The target is a NIPSNAP protein from Micromonospora purpureochromogenes.

Target sequence: MTPGPVDYRARYMDDCWTHEASVLTGRPQLDGVRMLWCQEFYDGPLDGLAEWRGGEHWYVAVGPVWAERPRRYALHQLTPAQAAAAWQRHHLLDGYQRAAQAGADVAEQWDRAWAERPDHRGAPILGWFTD

Starting nanobody, numbered sequentially along the chain: QVQLVESGGGLVQPGGSLRLSCAASGFILSLQLMGWFRQDPGKEREFVAALSRGGGYAAYADSVKGRFTISRDNAKNTLYLQMNNPKPEDTAVYYCARSLGMKSIRDESNYHYWGQGTQVTVSS

A model of the two together, with the target as the first chain:
């Protein structure tokens, strides 16, 4: 499947799915959020899975990818099924990275898996935290 | 099949300029996290610059900030490193690399496909 027209914003903005600060207005700051792993990492984690109050949920960085620390993150609620799927995808992508490091040609498989990643920014926001 | 081919290396005088090219095939370069690394003989590869997916963010090693610029030409599927005001310590083999992501863009272990390299020599 060929990609559709390139979003102009994607050419001049990071292709990471980050938030504008306004999404945090009126949202509680959360204590005790523990990041488990990240999906995208530039000069720090940009999105990934975190644990909070015994649940596993999706965090997304707020602001541009070069934002100074401490960085704010929105925490998006995942169902247990969504969290399990996130773990499966994380292991799949990590497996492709290890295979590529060992010399296997898995670029197409990785590209397909990467393109199919869910956009969790539409899920309810539980609150925000800093790293 | 992913291939990366660097070109444009050579001898340059301090204060001059040189542009390195990395022709990519087997993938769409603008959808990938791409970087430049360099290596002196007997040393580990050193991060030089990286360009984010989509091109919205460029990161640089402190030693090259303000002098080198990473860019790309999507129509030619080619990544560039513009080297202005080079110094003798910039002498190295320069490598183009593609990351499969999930680690720091500055970390060599985050890059999985590499070109053969192009030599840059800055004379004094």
């Amino acid at each position: 499947m060929t990609p559709g027209p390139v979003d102009y914003r994607a050419r001049y903005m990071d292709d990471c799915w980050t938030h504008e600060a306004s999404v945090l207005t009126g949202r509680p700051q959360l204590d005790g959020v523990r990041m488990l792993w990240c999906q995208e990492f530039y000069d720090g984690p940009l999105d990934g899975l975190a644990e909070w109050r015994g649940g596993e949920h999706w965090y997304v960085a707020v602001g541009p990818v070069w934002a100074e620390r401490p960085r704010r993150y929105a925490l998006h609620q995942l169902t247990p099924a969504q969290a399990a799927a996130a773990w499966q995808r994380h292991h799949l992508l990590d497996g492709y990275q290890r295979a590529a490091q060992a010399g296997a040609d898995v670029a197409e498989q990785w590209d397909r898996a990467w393109a199919e990643r869910p956009d969790h920014r539409g899920a309810p926001i539980l609150g925000w935290f800093t790293d | 099949q992913v291939q990366l081919v660097e070109s444009g290396g050579g001898l340059v005088q301090p204060g001059g300029s040189l542009r390195l090219s990395c022709a990519a095939s087997g993938f769409i370069l603008s959808l990938q996290l791409m970087g430049w690394f360099r290596q002196d003989p007997g040393k580990e590869r050193e991060f030089v610059a990286a360009l984010s997916r989509g091109g919205g963010y460029a990161a640089y090693a402190d030693s090259v900030k303000g002098r080198f610029t990473i860019s790309r030409d999507n129509a030619k599927n080619t990544l560039y490193l513009q080297m202005n005001n080079p110094k003798p310590e910039d002498t190295a083999v320069y490598y183009c690399a593609r990351s499969l992501g999930m680690k720091s863009i500055r970390d060599e272990s985050n890059y999985h496909y590499w070109g053969q390299g192009t030599q840059v020599t800055v004379s004094s």

All structures and binding outcomes here are computational estimates, and none has been measured.

## Positions 56 and 100

Is the p.Gly56Pro + p.Leu100Asp mutant predicted to bind better than the starting design? No, far worse, and no reliable pose emerges. In CDR3, binder Leu100 rests against target Gln97 and Trp110, where a charge would probably be costly to bury. Proline also restricts the CDR2 backbone, so either substitution could be responsible.

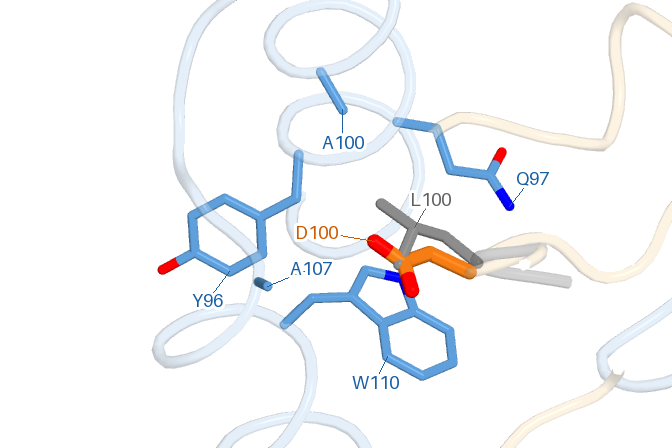
The p.Leu100Asp substitution is overlaid on the earlier pose near target Gln97 and Trp110, with the old side chain gray, the new one orange and target residues blue. Here and below, any dashes link polar atoms that lie close in one sampled model; the description keeps to bonds found in a majority of the models.

## Positions 28 and 105

Is p.Ile28Asp + p.Ile105Asn expected to be a poorer binder than the starting design? No, a better one, and it becomes the current lead. Binder Ile105 packs against target Tyr42 and shares a backbone hydrogen bond with it. Asn105 keeps the packing but instead hydrogen-bonds to the backbone and side chain of target Asp43, a natural partner for an amide. The backbone of binder Ala50, Tyr57 and Ala59 now bonds to target Tyr42, while Tyr57 releases target Asp43. CDR1 position 28 makes no lasting contact before or after, though its contribution is not isolated.

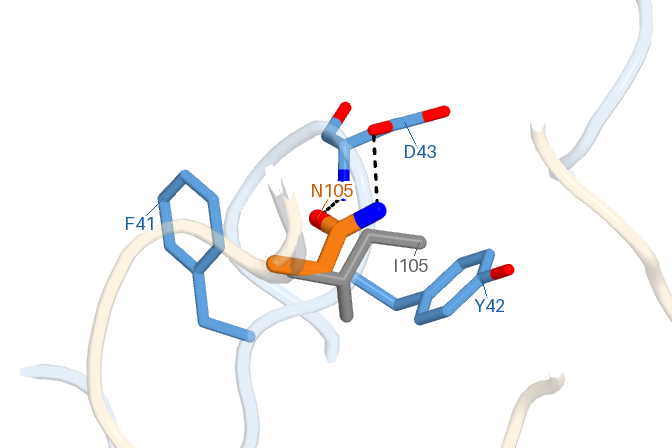
The p.Ile105Asn substitution appears with target Phe41, Tyr42 and Asp43.

## Positions 56 and 103

Does p.Gly56Asn + p.Lys103Leu reduce predicted binding? No, binding holds, and the current lead stays. Binder Asn56 keeps glycine's backbone hydrogen bond to target Asp15 and adds some packing. In CDR3, lysine and leucine alike only graze target Phe41, which may explain the tolerance.

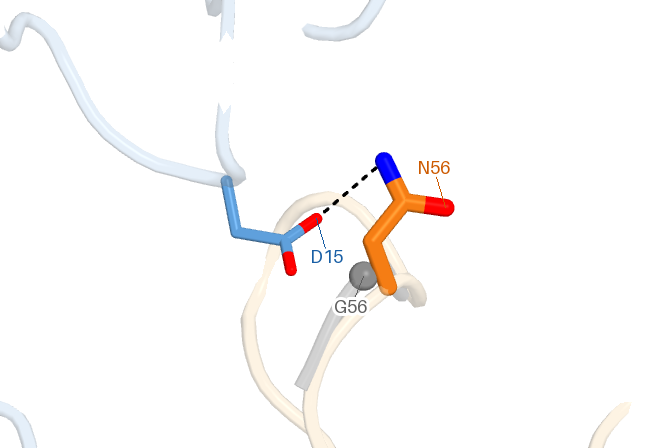
The p.Gly56Asn substitution appears with target Asp15.

## Position 104

What is the expected outcome of p.Ser104Phe? Probably much diminished binding. Binder Ser104 sits against target Phe41, but the larger phenylalanine hardly reaches that ring, and binder Leu100 and Met102 lose their packing on target Gln97. Bulk here seems to displace CDR3.

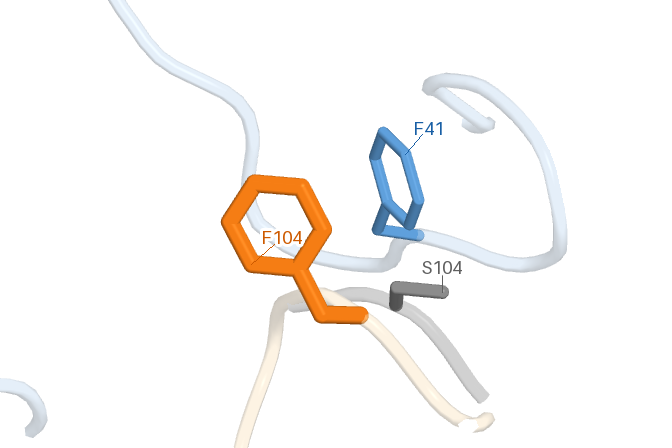
The p.Ser104Phe substitution appears with target Phe41.

## Positions 31 and 101

Is p.Leu31Thr + p.Gly101Leu predicted to be the better binder? No, it fares far worse than the current lead. Binder Gly101 pairs backbone to backbone with target Phe41. Leucine loses that bond and leans on target Gln97, which binder Leu100 and Met102 vacate. The loop may have no room for this side chain, although Thr31, newly brushing target Trp114, could also contribute.

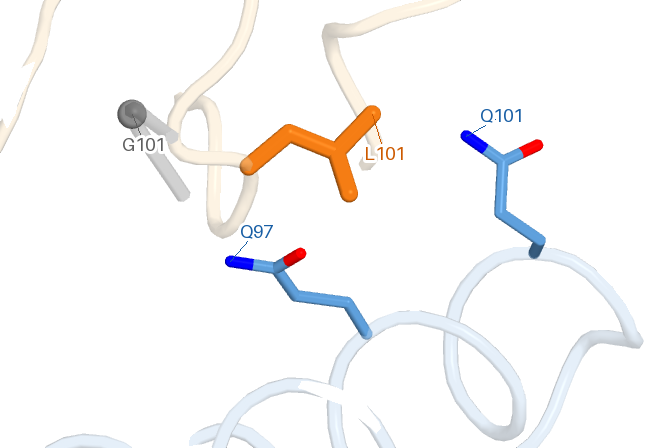
The p.Gly101Leu substitution appears with target Gln97 and Gln101.

## Positions 33 and 54

Is p.Leu33Asn + p.Gly54Arg modelled as a poorer binder than the current lead? Yes, much poorer. In CDR2, Arg54 gains a salt bridge to target Asp15, which glycine only skims. In CDR1, however, Asn33 gives up leucine's packing against target Tyr42. Losing that nonpolar cover may outweigh the new charge pair.

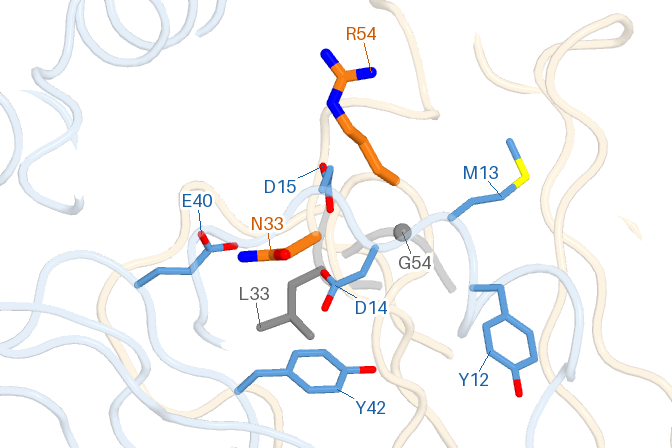
The p.Leu33Asn + p.Gly54Arg substitutions appear with target Asp15, Glu40 and Tyr42.

## Positions 32 and 102

Does p.Gln32Phe + p.Met102Ser reduce computed binding? Yes, sharply. Binder Gln32 hydrogen-bonds to target Asp111, whereas phenylalanine can only lie against it, and binder Arg98 loses its salt bridge to the same aspartate. Serine is too short to replace methionine's packing on target Leu93, Gln97 and Trp110. Either loss could explain the drop.

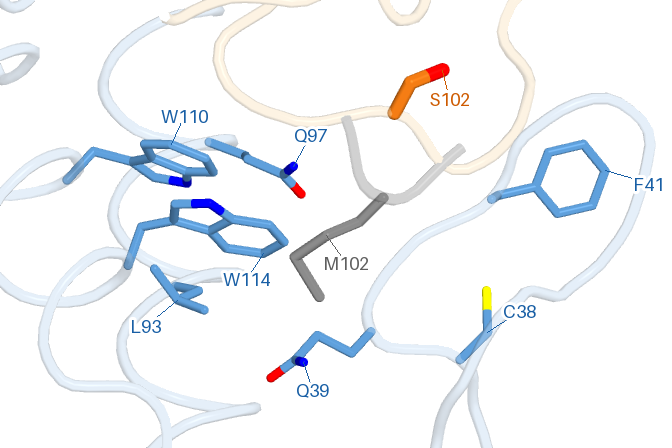
The p.Met102Ser substitution appears with target Leu93, Gln97 and Trp110.

## Positions 52 and 56

What outcome is expected from p.Ser52Gly + p.Gly56Asp? Probably unchanged binding, so the current lead stands. Binder Gly52 loses most of serine's contact with target Tyr42, and Asp56 replaces a backbone bond to target Asp15 with a nearby like charge. Both look unfavorable, but rearrangement may compensate: binder Arg53 takes over backbone bonding to target Tyr42, and Tyr57 regains target Asp43.

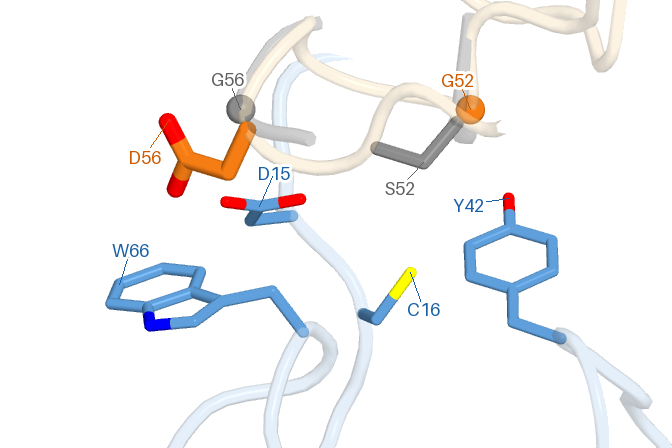
The p.Ser52Gly + p.Gly56Asp substitutions appear with target Asp15, Tyr42 and Trp66.

## Positions 53 and 105

Is p.Arg53Tyr + p.Asn105Phe predicted to bind better? No, far worse, without a dependable pose. In the current lead, binder Arg53 forms a salt bridge with target Glu40 and lies against Trp114. Tyrosine lacks that charge, and phenylalanine cannot make the side-chain hydrogen bonds that Asn105 offers target Asp43. Their separate costs are unknown.

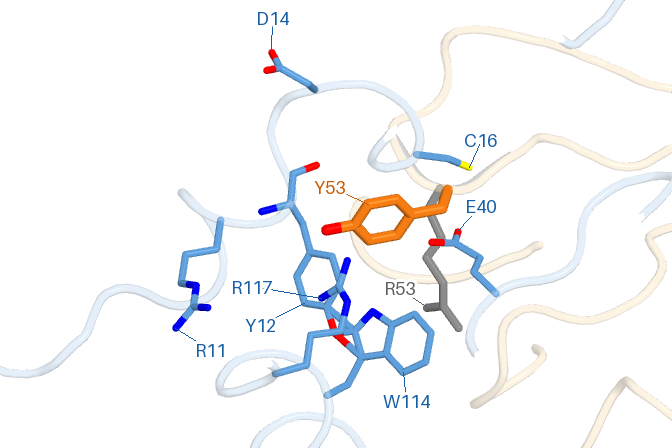
The p.Arg53Tyr substitution is overlaid on the earlier pose near target Tyr12, Glu40 and Trp114.

## Positions 52 and 54

Is p.Ser52Arg + p.Gly54Ser expected to be a poorer binder? No, an equivalent one, and it is not carried forward. Binder Arg52 keeps serine's contact with target Tyr42, reaches Leu46 and Trp66, and forms salt bridges with Asp15 and Glu40. Ser54 loses glycine's faint touch on target Asp15. The contacts do not explain why these additions bring no gain.

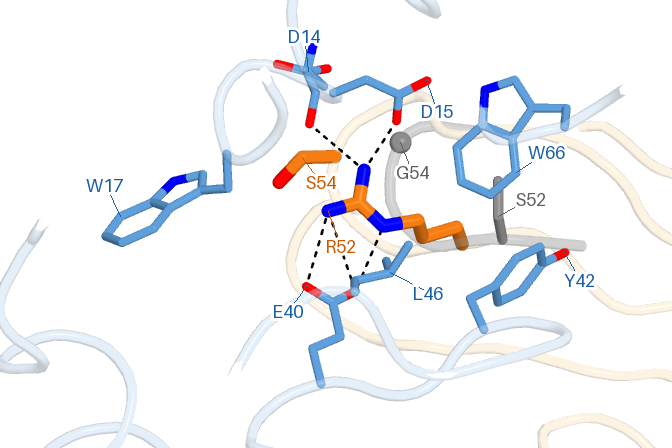
The p.Ser52Arg + p.Gly54Ser substitutions appear with target Asp15, Glu40, Tyr42, Leu46 and Trp66.

## Position 51

Does p.Leu51Gly reduce predicted binding? Yes, it does. Binder Leu51 only brushes target Tyr42, yet with glycine that contact disappears, along with the hydrogen bond from binder Gln32 to target Asp111. The leucine may mainly support the nanobody's own loops.

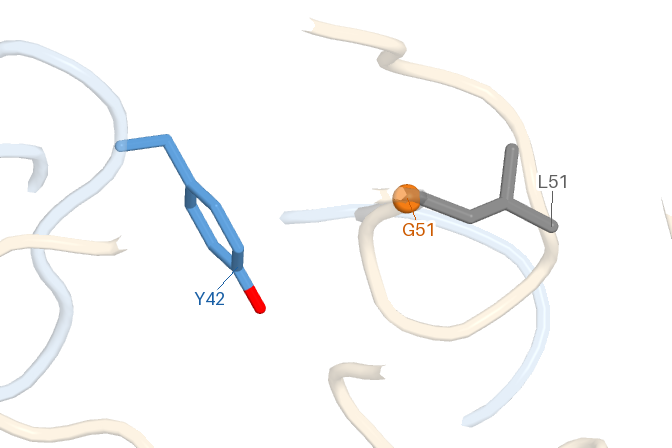
The p.Leu51Gly substitution appears with target Tyr42.

## Positions 104 and 106

What is the expected result of p.Ser104Ile + p.Arg106Phe? Probably far weaker binding, with no trustworthy pose. Phenylalanine cannot replace the salt bridge from binder Arg106 to target Asp43. Isoleucine adds bulk where serine meets target Phe41, echoing p.Ser104Phe, but its own effect is not isolated.

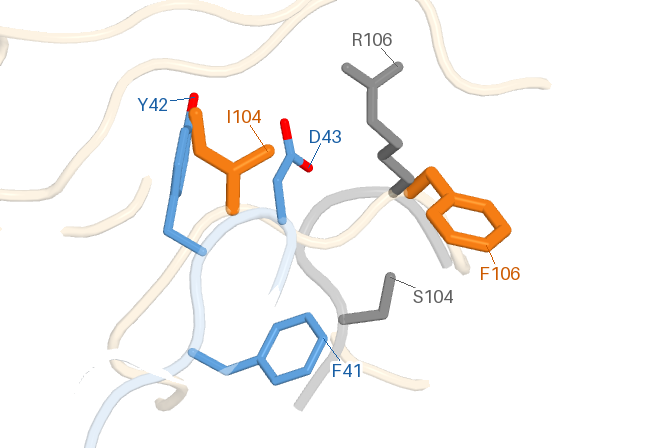
The p.Ser104Ile + p.Arg106Phe substitutions are overlaid on the earlier pose near target Phe41, Tyr42 and Asp43.

## Positions 105 and 113

Is p.Asn105Ser + p.Tyr113Leu predicted to be the better binder? No, it is far worse. Binder Ser105 still touches target Tyr42 and gains a backbone bond with Phe41, but loses asparagine's bonds to Asp43. At the end of CDR3, Tyr113 packs on target Ala107 and hydrogen-bonds to its backbone, while leucine does neither. Both losses may count.

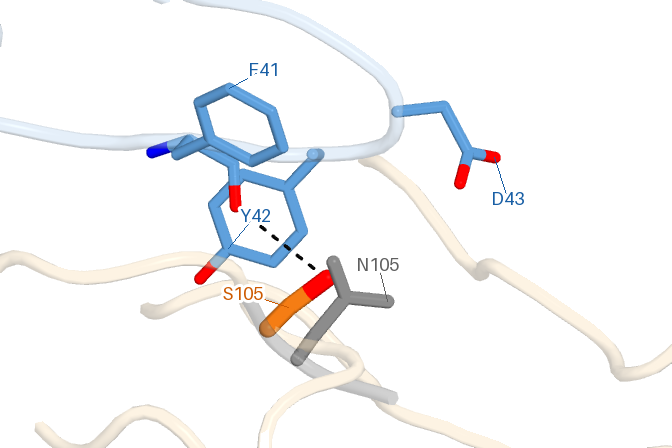
The p.Asn105Ser substitution appears with target Phe41, Tyr42 and Asp43.

## Position 113

Is p.Tyr113Trp modelled as a poorer binder than the current lead? No, a better one, and it takes over as the current lead. Tryptophan gives up tyrosine's hydrogen bond but still packs on target Ala107, suggesting that a broad aromatic face matters more than the hydroxyl. Elsewhere, binder Leu31 gains contact with target Tyr8, and binder Lys103 with target Gln97.

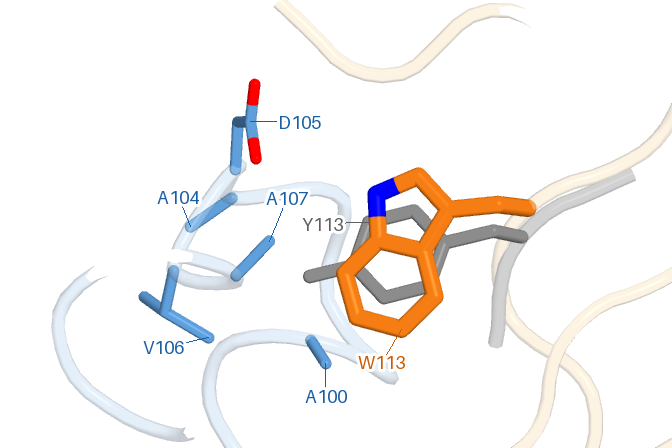
The p.Tyr113Trp substitution appears with target Ala100, Val106 and Ala107.

## Positions 28 and 33

Does p.Asp28Lys + p.Leu33Gly reduce computed binding? Yes, greatly, and the pose shifts. In the current lead, binder Asp28 now forms a salt bridge with target Arg9, which a positive lysine cannot keep. Gly33 abandons target Tyr42, and binder Leu31 leaves target Tyr8 and Arg9. Both substitutions plausibly loosen CDR1.

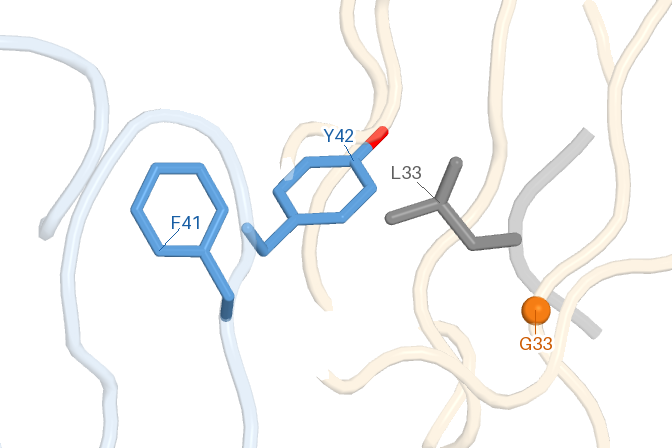
The p.Leu33Gly substitution appears with target Phe41 and Tyr42.

## Positions 100 and 103

What is the expected outcome of p.Leu100Tyr + p.Lys103Pro? Probably much diminished binding. Binder Tyr100 keeps leucine's contacts with target Gln97 and Trp110 and adds Ala100, but Pro103 loses most of lysine's packing on target Gln97. Binder Leu31 and Arg53 also lose contacts with the target helix spanning Tyr8 to Tyr12. A bulkier, stiffer CDR3 may seat the nanobody differently.

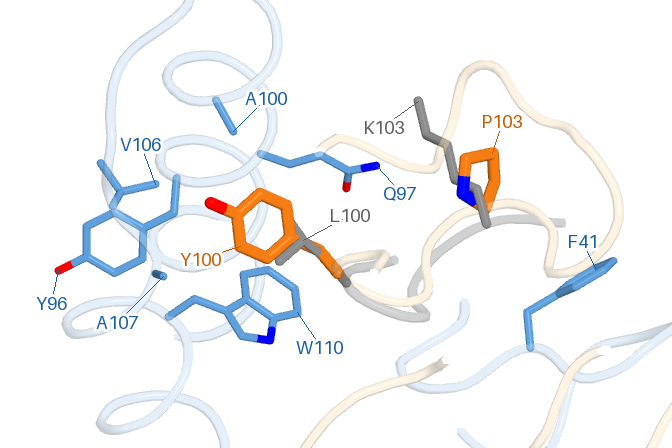
The p.Leu100Tyr + p.Lys103Pro substitutions appear with target Phe41, Gln97, Ala100 and Trp110.

## Position 101

Is p.Gly101Arg predicted to bind better than the current lead? No, far worse. Like leucine before it, arginine trades glycine's backbone bond with target Phe41 for contact with target Gln97. The pose moves, and binder Leu31 and Arg53 lose contacts with the target's Tyr8 to Tyr12 helix. This lone substitution supports the inference that position 101 has little room for a side chain.

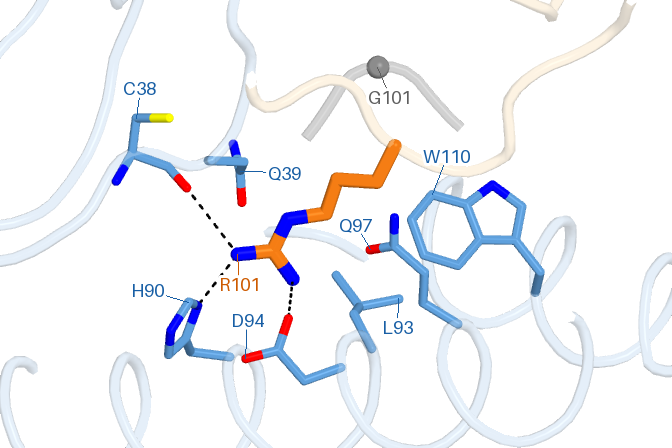
The p.Gly101Arg substitution appears with target Leu93, Gln97 and Trp110.

## Position 113

Is p.Trp113Asp expected to be a poorer binder than the current lead? Yes, much poorer. Aspartate loses tryptophan's packing on target Ala107. Binder Arg98 also loses its salt bridge to target Asp111, and binder Met102 and Lys103 come away from target Gln97. As the leucine mutant also suggests, an aromatic ring here may steady the rest of CDR3.

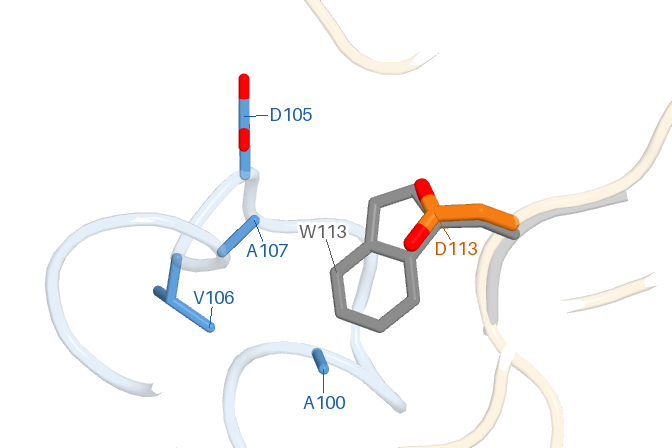
The p.Trp113Asp substitution appears with target Ala100, Asp105 and Ala107.

## What the target asks of a binder

The best design overall carries p.Ile28Asp + p.Ile105Asn + p.Tyr113Trp. It is predicted to bind far better than the starting nanobody, with a confidently modelled interface.

Final sequence: QVQLVESGGGLVQPGGSLRLSCAASGFDLSLQLMGWFRQDPGKEREFVAALSRGGGYAAYADSVKGRFTISRDNAKNTLYLQMNNPKPEDTAVYYCARSLGMKSNRDESNYHWWGQGTQVTVSS

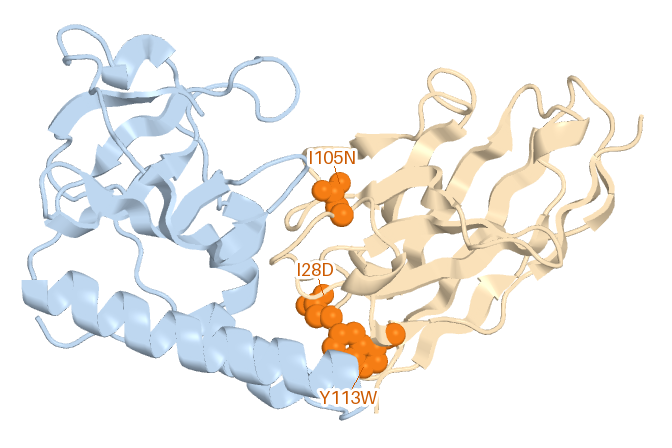
The final complex shows the target in pale blue and the binder in pale orange, with side chains that differ from the start as orange spheres.

Around target Phe41, Tyr42 and Asp43, the predictions favor a close-fitting CDR3: glycine at binder position 101, a small residue at 104, asparagine at 105 and arginine at 106, with Leu33 covering the target's tyrosine. On the target helices, they favor nonpolar Leu100 and Met102 against Gln97 and Trp110, and an aromatic at 113, preferably tryptophan, against Ala107. The favored polar pairings are binder Asp28 with target Arg9, Arg53 with target Glu40, and Gln32 and Arg98 with target Asp111.

Several of these preferences rest on paired substitutions and remain tentative. The clearest things to avoid, according to the predictions, are bulk at binder positions 101 and 104, aspartate at 113 and removal of the Leu51 side chain. Binder positions 52 and 56 accept several replacements, but extra contacts there bring no predicted gain.